Target, a RidA family protein: MGKRGLGKVVHAGREMVWGKGAVAGGFVFLSGAEARADDTDDPVEGVAAQSELALERIKARLEEAGARLDDVVKFVWYLTDRALEQEFYAARDGWLARHAPKLLAERSYASTLLIVGLAKPEMLVEIDCIAWLGVDSRG

Starting antibody Fv: VH: QVQLQQSGAELSKPGASVKMSCKASGYTFTSSVIHWIKQRPGQGLEWIGYILPYNGKTEYNQNFKDKATLTADKSSSTAYMELSSLTSEDSAVYYCARFSTRRSYWGQGTTLTVSS VL: DIQLTQSPSSLAVSAGDNVTMSCKSSQSLFDFDEDTYLLAWYQQKPGQSPKLLIYWYEDRASGVPDRFTGSGSGTDFTLTISRVQVEDLAIYYCHQDYSGDTFGGGTKLEIK

Predicted structure:
């Protein structure tokens, strides 16, 4: 059971040289999820919508790997401006309350927040995560 | 349809300031930066800077940091550029533009003439 | 600060000719996220705003005739116009948005 890729990222109809993520040793490592619209490759409006779209992509990619949001052990949150933090927190927590209420309530993951530049000026948020698939660890 | 409609021609004197506008329609105004570009008569295109209307964040060409000020009004979907301490070197056509991956949208240009 | 140097500054050709113009960047424009070079070509006809011809160094924008071809690698980029037509009279600019935004000085195309 070696390393398994999750397929290539597609931007504006082009396959990128990196993948959506990889599964190795019972862990799922995802590439950073961005909030660009699939058909235009432009960011969607506002930090709340970008956060929700990035989280939807994370959820879909975890499912491709056979994982669930409750399996996440680490999130890294990238924001471009500290002033966005409260709106980001509200959107993230609202989304998690709907899609992974146990994960949200227990905070059973490590978390890092950074204020950084992102690839386009319209990008306000990017999110990555690591999940664990190990059934024995639930035991 | 994405449209950028710029304000009309300006005639100004040296030392004055001028504020021109760029009204956007056909897309979510706050989702994309608006670029400003200068073109002097018979010369090339010179990037001034951009503003992201969502939060007012700006980036400027270093040559324009003390010359241009970019602002945006979300309620009217209008971006503004103010040029200060005008000289004859500021006489030009000024464009606003929105760049997306596969398309660009340009306003029609605002002509500024600075004369004594 | 990325500089774009275009050559020639002008050229005059007959309708039906093929033309080539050059844009040289002071540094690589390759973007690993987009897996391409972030260089574009614009056409500006007299009295008009610039119009996007080529994005990502080689991809034609919508509605651009296939006689316009972008190419290049590293720091050297080329716009080729096959079978030039009278309506191609314009100034052509290259543009980069890899780091900041920069336009080249332009190549003026005249039709004899």
């Amino acid at each position: 059971m070696g390393k398994r890729g999750l397929g290539k990222v597609v931007h504006a109809g082009r396959e990128m040289v990196w993948g959506k993520g990889a599964v190795a040793g019972g862990f799922v490592f995802l590439s950073g999820a961005e909030a660009r619209a699939d058909d235009t490759d432009d960011p969607v409006e506002g930090v709340a919508a970008q956060s929700e779209l990035a989280l939807e992509r994370i959820k879909a990619r975890l499912e491709e790997a056979g994982a669930r949001l409750d399996d996440v052990v680490k999130f890294v949150w990238y924001l471009t401006d500290r002033a966005l933090e409260q709106e980001f927190y509200a959107a993230r927590d609202g989304w998690l309350a709907r899609h992974a209420p146990k994960l949200l309530a227990e905070r059973s993951y490590a978390s890092t927040l950074l204020i950084v530049g992102l690839a386009k000026p319209e990008m306000l948020v990017e999110i990555d995560c690591i999940a664990w698939l190990g059934v024995d660890s639930r035991g | 349809q994405v449209q950028l409609q710029q304000s009309g021609a300006e005639l100004s004197k040296p030392g004055a300031s001028v504020k021109m506008s760029c009204k956007a329609s056909g897309y979510t105004f706050t989702s994309s930066v608006i670029h400003w570009i200068k073109q002097r008569p018979g010369q090339g295109l010179e990037w001034i800077g951009y503003i992201l209307p969502y939060n007012g964040k700006t980036e400027y060409n270093q040559n324009f940091k003390d010359k241009a000020t970019l602002t945006a009004d979300k309620s009217s979907s209008t971006a503004y550029m103010e040029l200060s301490s005008l000289t004859s070197e500021d006489s030009a056509v000024y464009y606003c533009a929105r760049f997306s991956t596969r398309r660009s949208y340009w306003g029609q240009g605002t002509t500024l003439t600075v004369s004594s | 600060d990325i500089q774009l140097t275009q050559s020639p500054s002008s050229l005059a050709v007959s309708a039906g000719d093929n033309v080539t113009m050059s844009c040289k960047s002071s540094q690589s424009l390759f973007d690993f996220d987009e897996d391409t070079y972030l260089l574009a070509w614009y056409q500006q006809k007299p009295g008009q705003s610039p119009k996007l011809l080529i994005y990502w160094y080689e991809d034609r924008a919508s509605g651009v005739p296939d006689r316009f071809t972008g190419s290049g690698s590293g720091t050297d980029f080329t716009l080729t116009i096959s079978r030039v037509q009278v309506e191609d009279l314009a100034i052509y600019y290259c543009h980069q948005d890899y780091s900041g935004d920069t336009f080249g000085g332009g190549t003026k195309l005249e039709i004899k």

The site is mostly loops: His11 to Trp18, an acidic stretch from Asp39 to Glu45, and Lys120 to Leu124. Antibody residues carry H: (heavy) or L: (light), target residues have no prefix, and numbering is sequential along each chain. All structures and outcomes here are computed by comparing predicted complexes, and none is measured. Each step is judged against the parent, the best design so far.

## Step 1: Across the heavy loops

What does H:T30F/H:Y50R/H:R102N do to the starting design?

Result: It is predicted to weaken binding. In the parent, H:Thr30 hydrogen-bonds to Glu45, H:Tyr50 rests on Pro121, and H:Arg102 touches Ala12 and bonds to the Asp39 backbone. Phenylalanine lacks threonine's hydroxyl, which may contribute, but the variant cannot be placed reliably on the target. The edits are dropped.

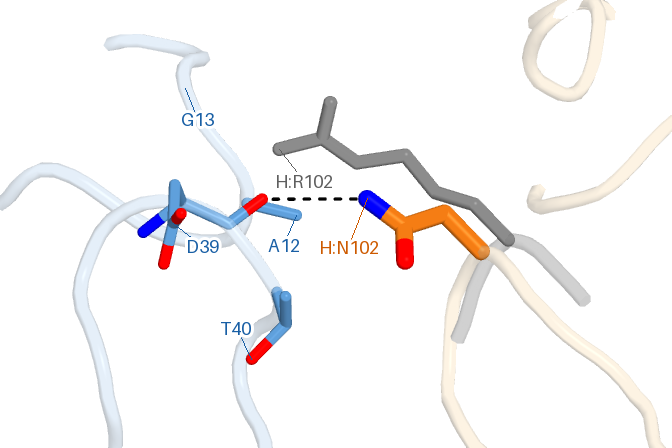
H:R102N near Ala12 and Asp39, with the old side chain gray, the new one orange and target residues blue. Dashes in these pictures mark polar contacts in a single prediction; only those that persist from model to model count as bonds in the text.

## Step 2: Two amides and an indole

How does H:Y50W/L:D33N/L:E34Q fare?

Result: It is predicted to be neutral, so the parent stays. H:Trp50 covers Pro121 as tyrosine did, suggesting that either ring suits the proline. In CDR-L1, L:Asn33 settles against Trp18, and nearby L:Thr36 adds packing on Arg14. L:Gln34 meets Met16, giving up glutamate's hydrogen bond to His11 and salt bridge with Arg36, but also its like-charge approach to Asp41. These gains and losses may cancel.

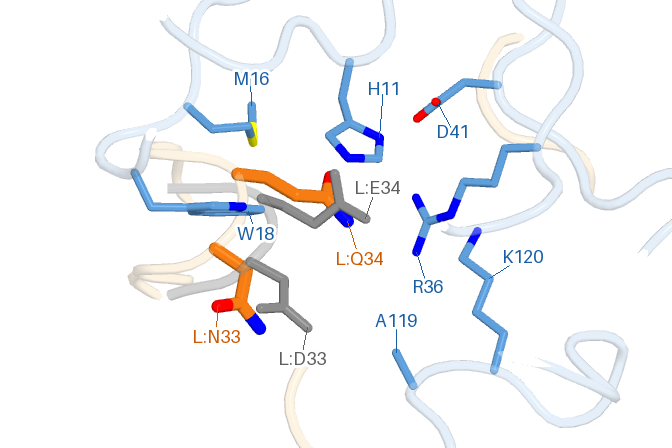
L:E34Q and L:D33N, with His11, Met16, Trp18, Arg36 and Asp41.

## Step 3: A more hydrophobic CDR-H3

What follows from H:T101W/H:R102V/L:F32L?

Result: Computed binding goes down. H:Thr101 touched Asp41 and hydrogen-bonded to Lys120, whereas tryptophan lies against His11, Arg36 and Lys120. H:Val102 loses the bond to the Asp39 backbone, and L:Leu32, like the phenylalanine before it, only grazes Trp18. Added packing seems not to repay the lost polar contacts on this charged surface, and the parent is retained.

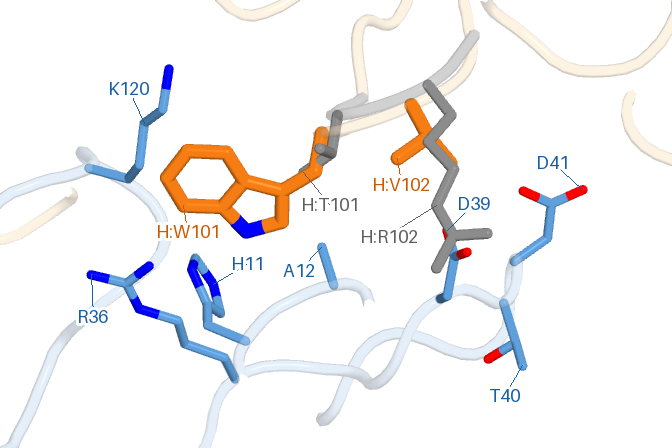
H:T101W and H:R102V among His11, Ala12, Arg36, Asp39 and Lys120.

## Step 4: Lysine, glycine and tyrosine

What is the effect of H:Y50K/H:R102G/L:D35Y?

Result: The variant is expected to be a much weaker binder and is set aside. It removes the ring on Pro121 and the side chain on Ala12, and puts a bulky ring where L:Asp35 met Met16 and Val17. Glycine may also loosen CDR-H3, but without a dependable model of the complex the cause stays open.

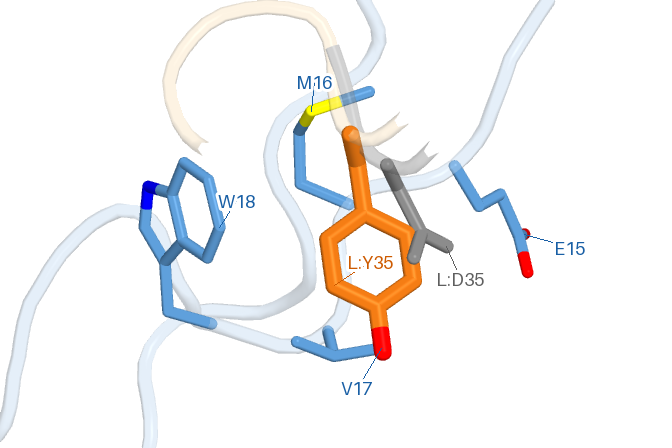
L:D35Y beside Glu15, Met16, Val17 and Trp18.

## Step 5: The CDR-H1 hydroxyls

What happens with H:T28M/H:T30G/H:S31L?

Result: This is predicted to be severely damaging, and the parent stands. All three original residues lie against Glu45, with H:Thr30 donating a hydrogen bond. Small hydroxyl side chains suit an exposed carboxylate, so removing them together plausibly undoes this patch, although the new contacts are too uncertain to describe.

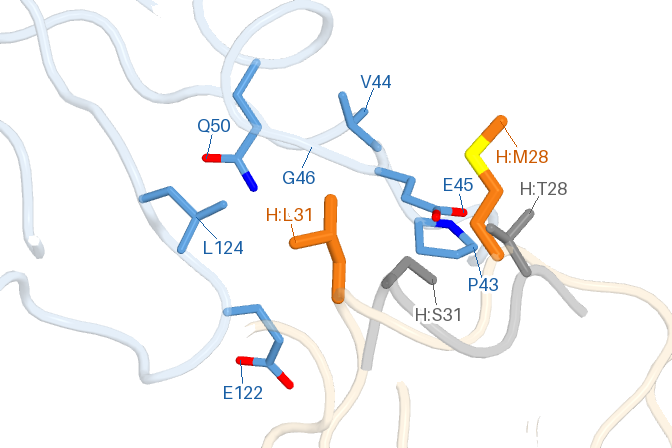
H:S31L and H:T28M near Pro43, Glu45 and Glu122.

## Step 6: Smaller side chains

How does H:Y50F/H:R102H/L:F32A compare with the parent?

Result: Computed binding goes down sharply, and the edits are discarded. H:Phe50 retains a ring that could cover Pro121, histidine has less reach toward Asp39 than arginine, and L:Phe32 had only brushed Trp18. No trustworthy arrangement emerges, and the old contacts do not explain so large a loss.

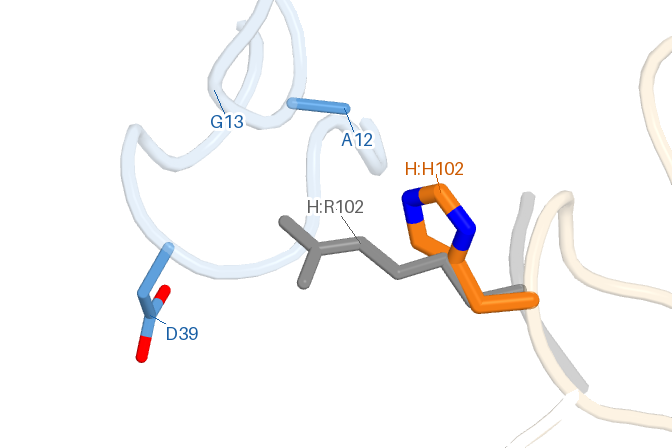
H:R102H overlaid on the parent's pose, with Ala12, Gly13 and Asp39.

## Step 7: Arginines near glutamates

What comes of H:T28Y/H:T30R/H:L52R?

Result: It is predicted to weaken binding greatly, leaving the parent in place. The two threonines sat on Glu45 and H:Leu52 on Glu122. Arginines look complementary to those acids, yet the variant finds no convincing position on the target. Long, flexible side chains may fit these close contacts poorly despite their charge.

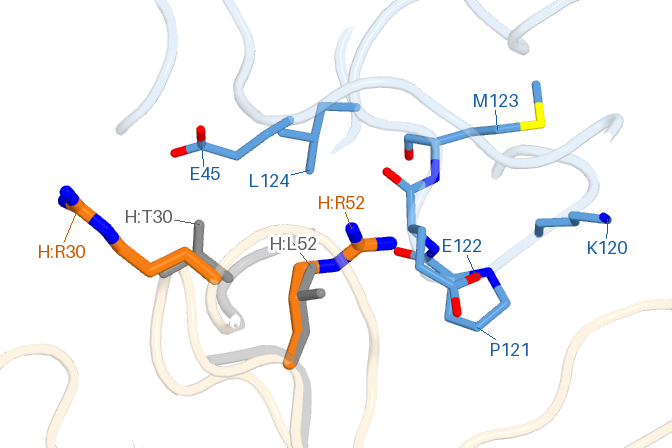
H:L52R and H:T30R superimposed on the parent's pose, near Glu45, Pro121 and Glu122.

## Step 8: Redistributing charge

What does H:S32K/H:S100D/L:E34Y do?

Result: It is predicted to strengthen binding and becomes the parent. H:Ser32 scarcely reached Glu122, whereas lysine forms a salt bridge with it and lies against Pro43. L:Tyr34 packs against His11 and Met16 and hydrogen-bonds to Arg36 and Asp38, while its backbone bonds to Arg14. It thus keeps polar contacts without placing an acid beside Asp41, although H:Asp100 now does just that.

Elsewhere, H:Thr28 gains a hydrogen bond to Asp42 and H:Ser31 shifts from Glu45 to Pro43. The H:Thr101 bond to Lys120 and the L:Glu58 salt bridge with Arg14 disappear. Lysine and tyrosine look the likelier contributors, but no edit is tested alone.

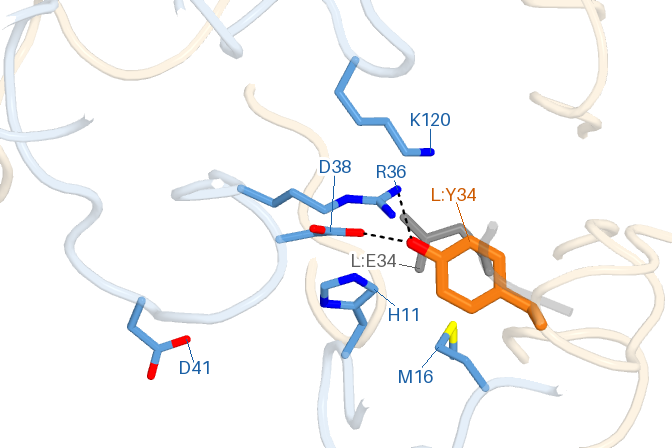
L:E34Y with His11, Met16, Arg36, Asp38 and Asp41.

## Step 9: Two glutamates and a threonine

How does the new parent respond to H:Y54E/H:R98T/L:D35E?

Result: The combination is predicted to be strongly deleterious and is not kept. H:Tyr54 lay across Glu45, Gly46 and Leu124, H:Arg98 bonded to the Asp41 backbone, and L:Asp35 touched Val17. The variant's placement is unresolved, but losing a ring and making the binder more negative beside an acidic loop could both be costly.

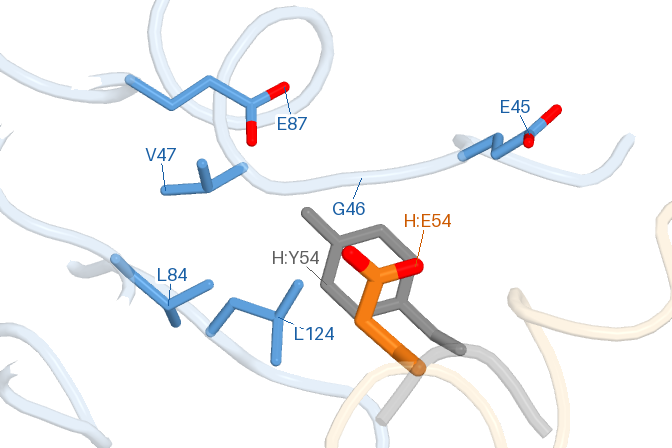
H:Y54E among Glu45, Gly46, Leu84, Glu87 and Leu124.

## Step 10: Three ring substitutions

Does H:N55H/L:Y34W/L:D35P shift the prediction?

Result: It is predicted to be tolerated, with no clear gain, so the parent stays. H:His55 remains at the fringe near Leu124. L:Trp34 keeps the packing on His11 and Met16 and leans on Arg14, but lacks tyrosine's hydrogen bonds, suggesting that the ring matters more than the hydroxyl. L:Pro35 preserves the Val17 contact and the backbone bond to Arg14, neither of which needs a carboxylate.

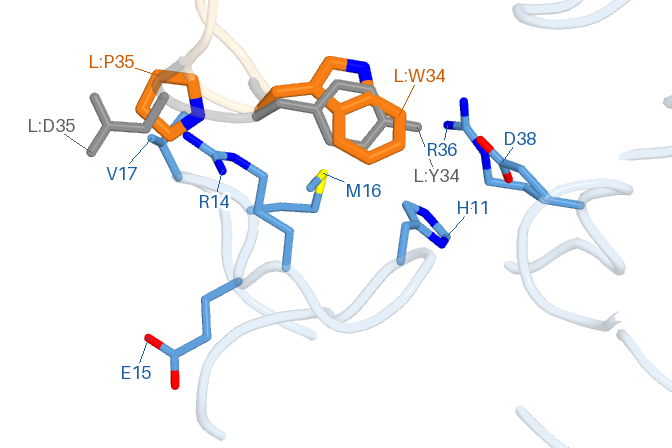
L:Y34W and L:D35P near His11, Arg14, Met16 and Val17.

## Step 11: A charge reversal

Where does H:T28W/H:R98E/L:D33E lead?

Result: A far weaker binder is expected, and the parent is unchanged. Tryptophan replaces the small hydroxyl residue between Asp42 and Glu45, H:Glu98 puts an acid where arginine bonded to Asp41, and L:Glu33 lengthens a side chain that rested on Trp18. Crowding and repulsion are reasonable guesses, though no reliable complex is available to check them.

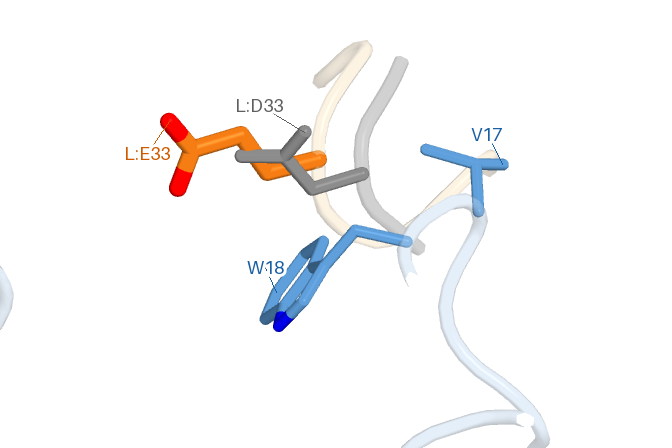
L:D33E beside Val17 and Trp18.

## Step 12: Two tyrosines and a threonine

What is predicted for H:Y27A/H:T28L/H:Y54R?

Result: Computed binding falls steeply, and none of the edits is carried forward. H:Tyr27 only skimmed Asp42, though it may support the shape of CDR-H1. Leucine has no hydroxyl to offer Asp42, and arginine replaces the ring on Gly46 and Leu124. The new geometry is uncertain. Both replacements of H:Tyr54 accompany large losses, which suggests a role for its ring without isolating it.

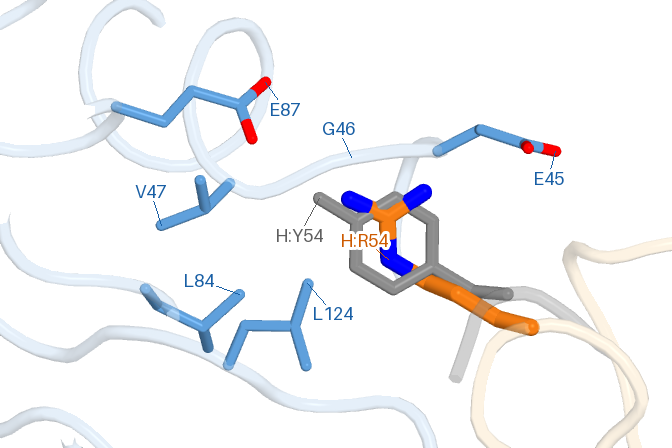
H:Y54R with Glu45, Gly46, Val47, Glu87 and Leu124.

## Step 13: Polar to nonpolar

How does H:T28I/H:T101F/H:R103L turn out?

Result: It is predicted to be damaging, so the parent remains. H:Ile28 still touches Glu45 but loses the bond to Asp42, while H:Ser31 and H:Lys32 let go of Pro43. H:Phe101 merely keeps threonine's contact with Ala12. H:Leu103 gives up a salt bridge with Asp41 and finds no lasting partner. The acidic loop appears to favor polar partners at these positions.

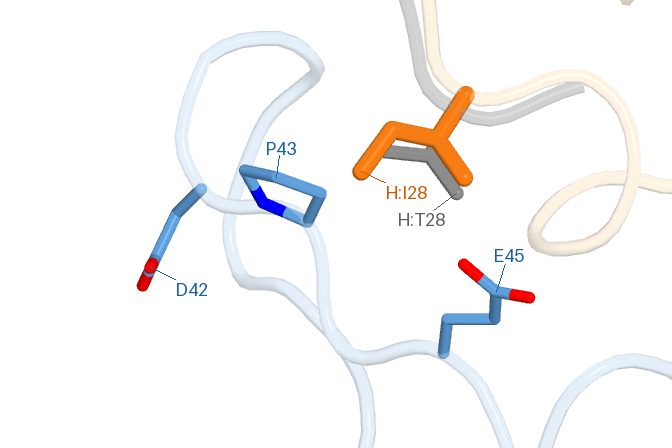
H:T28I next to Asp42, Pro43 and Glu45.

## Step 14: Two leucines and an arginine

What does H:L52F/H:R102S/L:L38E bring?

Result: It is predicted to be beneficial and is adopted. H:Phe52 extends leucine's contact with Glu122 onto Pro121, whose ring suits an aromatic face. H:Ser102 hydrogen-bonds to Asp39 through both side chain and backbone, where the parent's arginine only rested on Ala12. L:Glu38 turns a position with no consistent contact into a salt bridge with Lys120.

H:Val2 also gains contact with Asp41 and H:Arg98 with Pro43. H:Asp100 no longer sits close to Asp41, though it now neighbors Asp39. The bonds from H:Ser31 to Pro43 and from L:Asp33 to Val17 are lost. Each edit adds a plausible contact, so the credit cannot be divided.

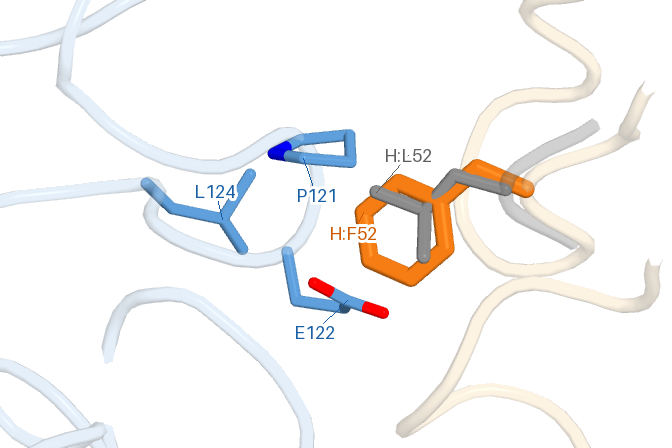
H:L52F with Pro121, Glu122 and Leu124.

## The resulting design

The best design combines steps 8 and 14: VH: QVQLQQSGAELSKPGASVKMSCKASGYTFTSKVIHWIKQRPGQGLEWIGYIFPYNGKTEYNQNFKDKATLTADKSSSTAYMELSSLTSEDSAVYYCARFDTSRSYWGQGTTLTVSS VL: DIQLTQSPSSLAVSAGDNVTMSCKSSQSLFDFDYDTYELAWYQQKPGQSPKLLIYWYEDRASGVPDRFTGSGSGTDFTLTISRVQVEDLAIYYCHQDYSGDTFGGGTKLEIK

With H:S32K/H:L52F/H:S100D/H:R102S/L:E34Y/L:L38E, it is expected to be a much stronger binder than the start, although its modelled interface is only moderately certain.

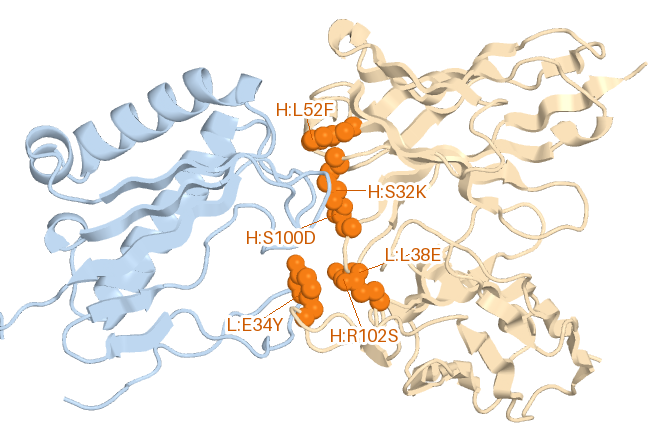
The whole final complex, with the target pale blue, the binder pale orange and the side chains changed from the start as orange spheres.

## What does this target want from a binder?

Along the acidic loop, the predictions favor small hydroxyl side chains and well-placed arginines. H:Thr28, H:Thr30 and H:Ser31 line Asp42 to Glu45, H:Ser102 meets Asp39, and H:Arg98 and H:Arg103 engage Asp41.

Around Lys120 to Leu124, they favor aromatic rings at H:50, H:52 and H:54, flanked by salt bridges from H:Lys32 to Glu122 and from L:Glu38 to Lys120. At His11 and Met16 they favor an aromatic L:34, either tyrosine or tryptophan. L:Trp56, L:Glu58 and L:Asp59 hold Arg14 in the model, but are never varied.

The predictions disfavor bulky or nonpolar replacements for the hydroxyls at H:28, H:30 and H:31, acids at H:54 or H:98, and a more hydrophobic CDR-H3. Simply adding arginines opposite the target's acids is not rewarded either. Because every step combines edits, each of these preferences is an inference.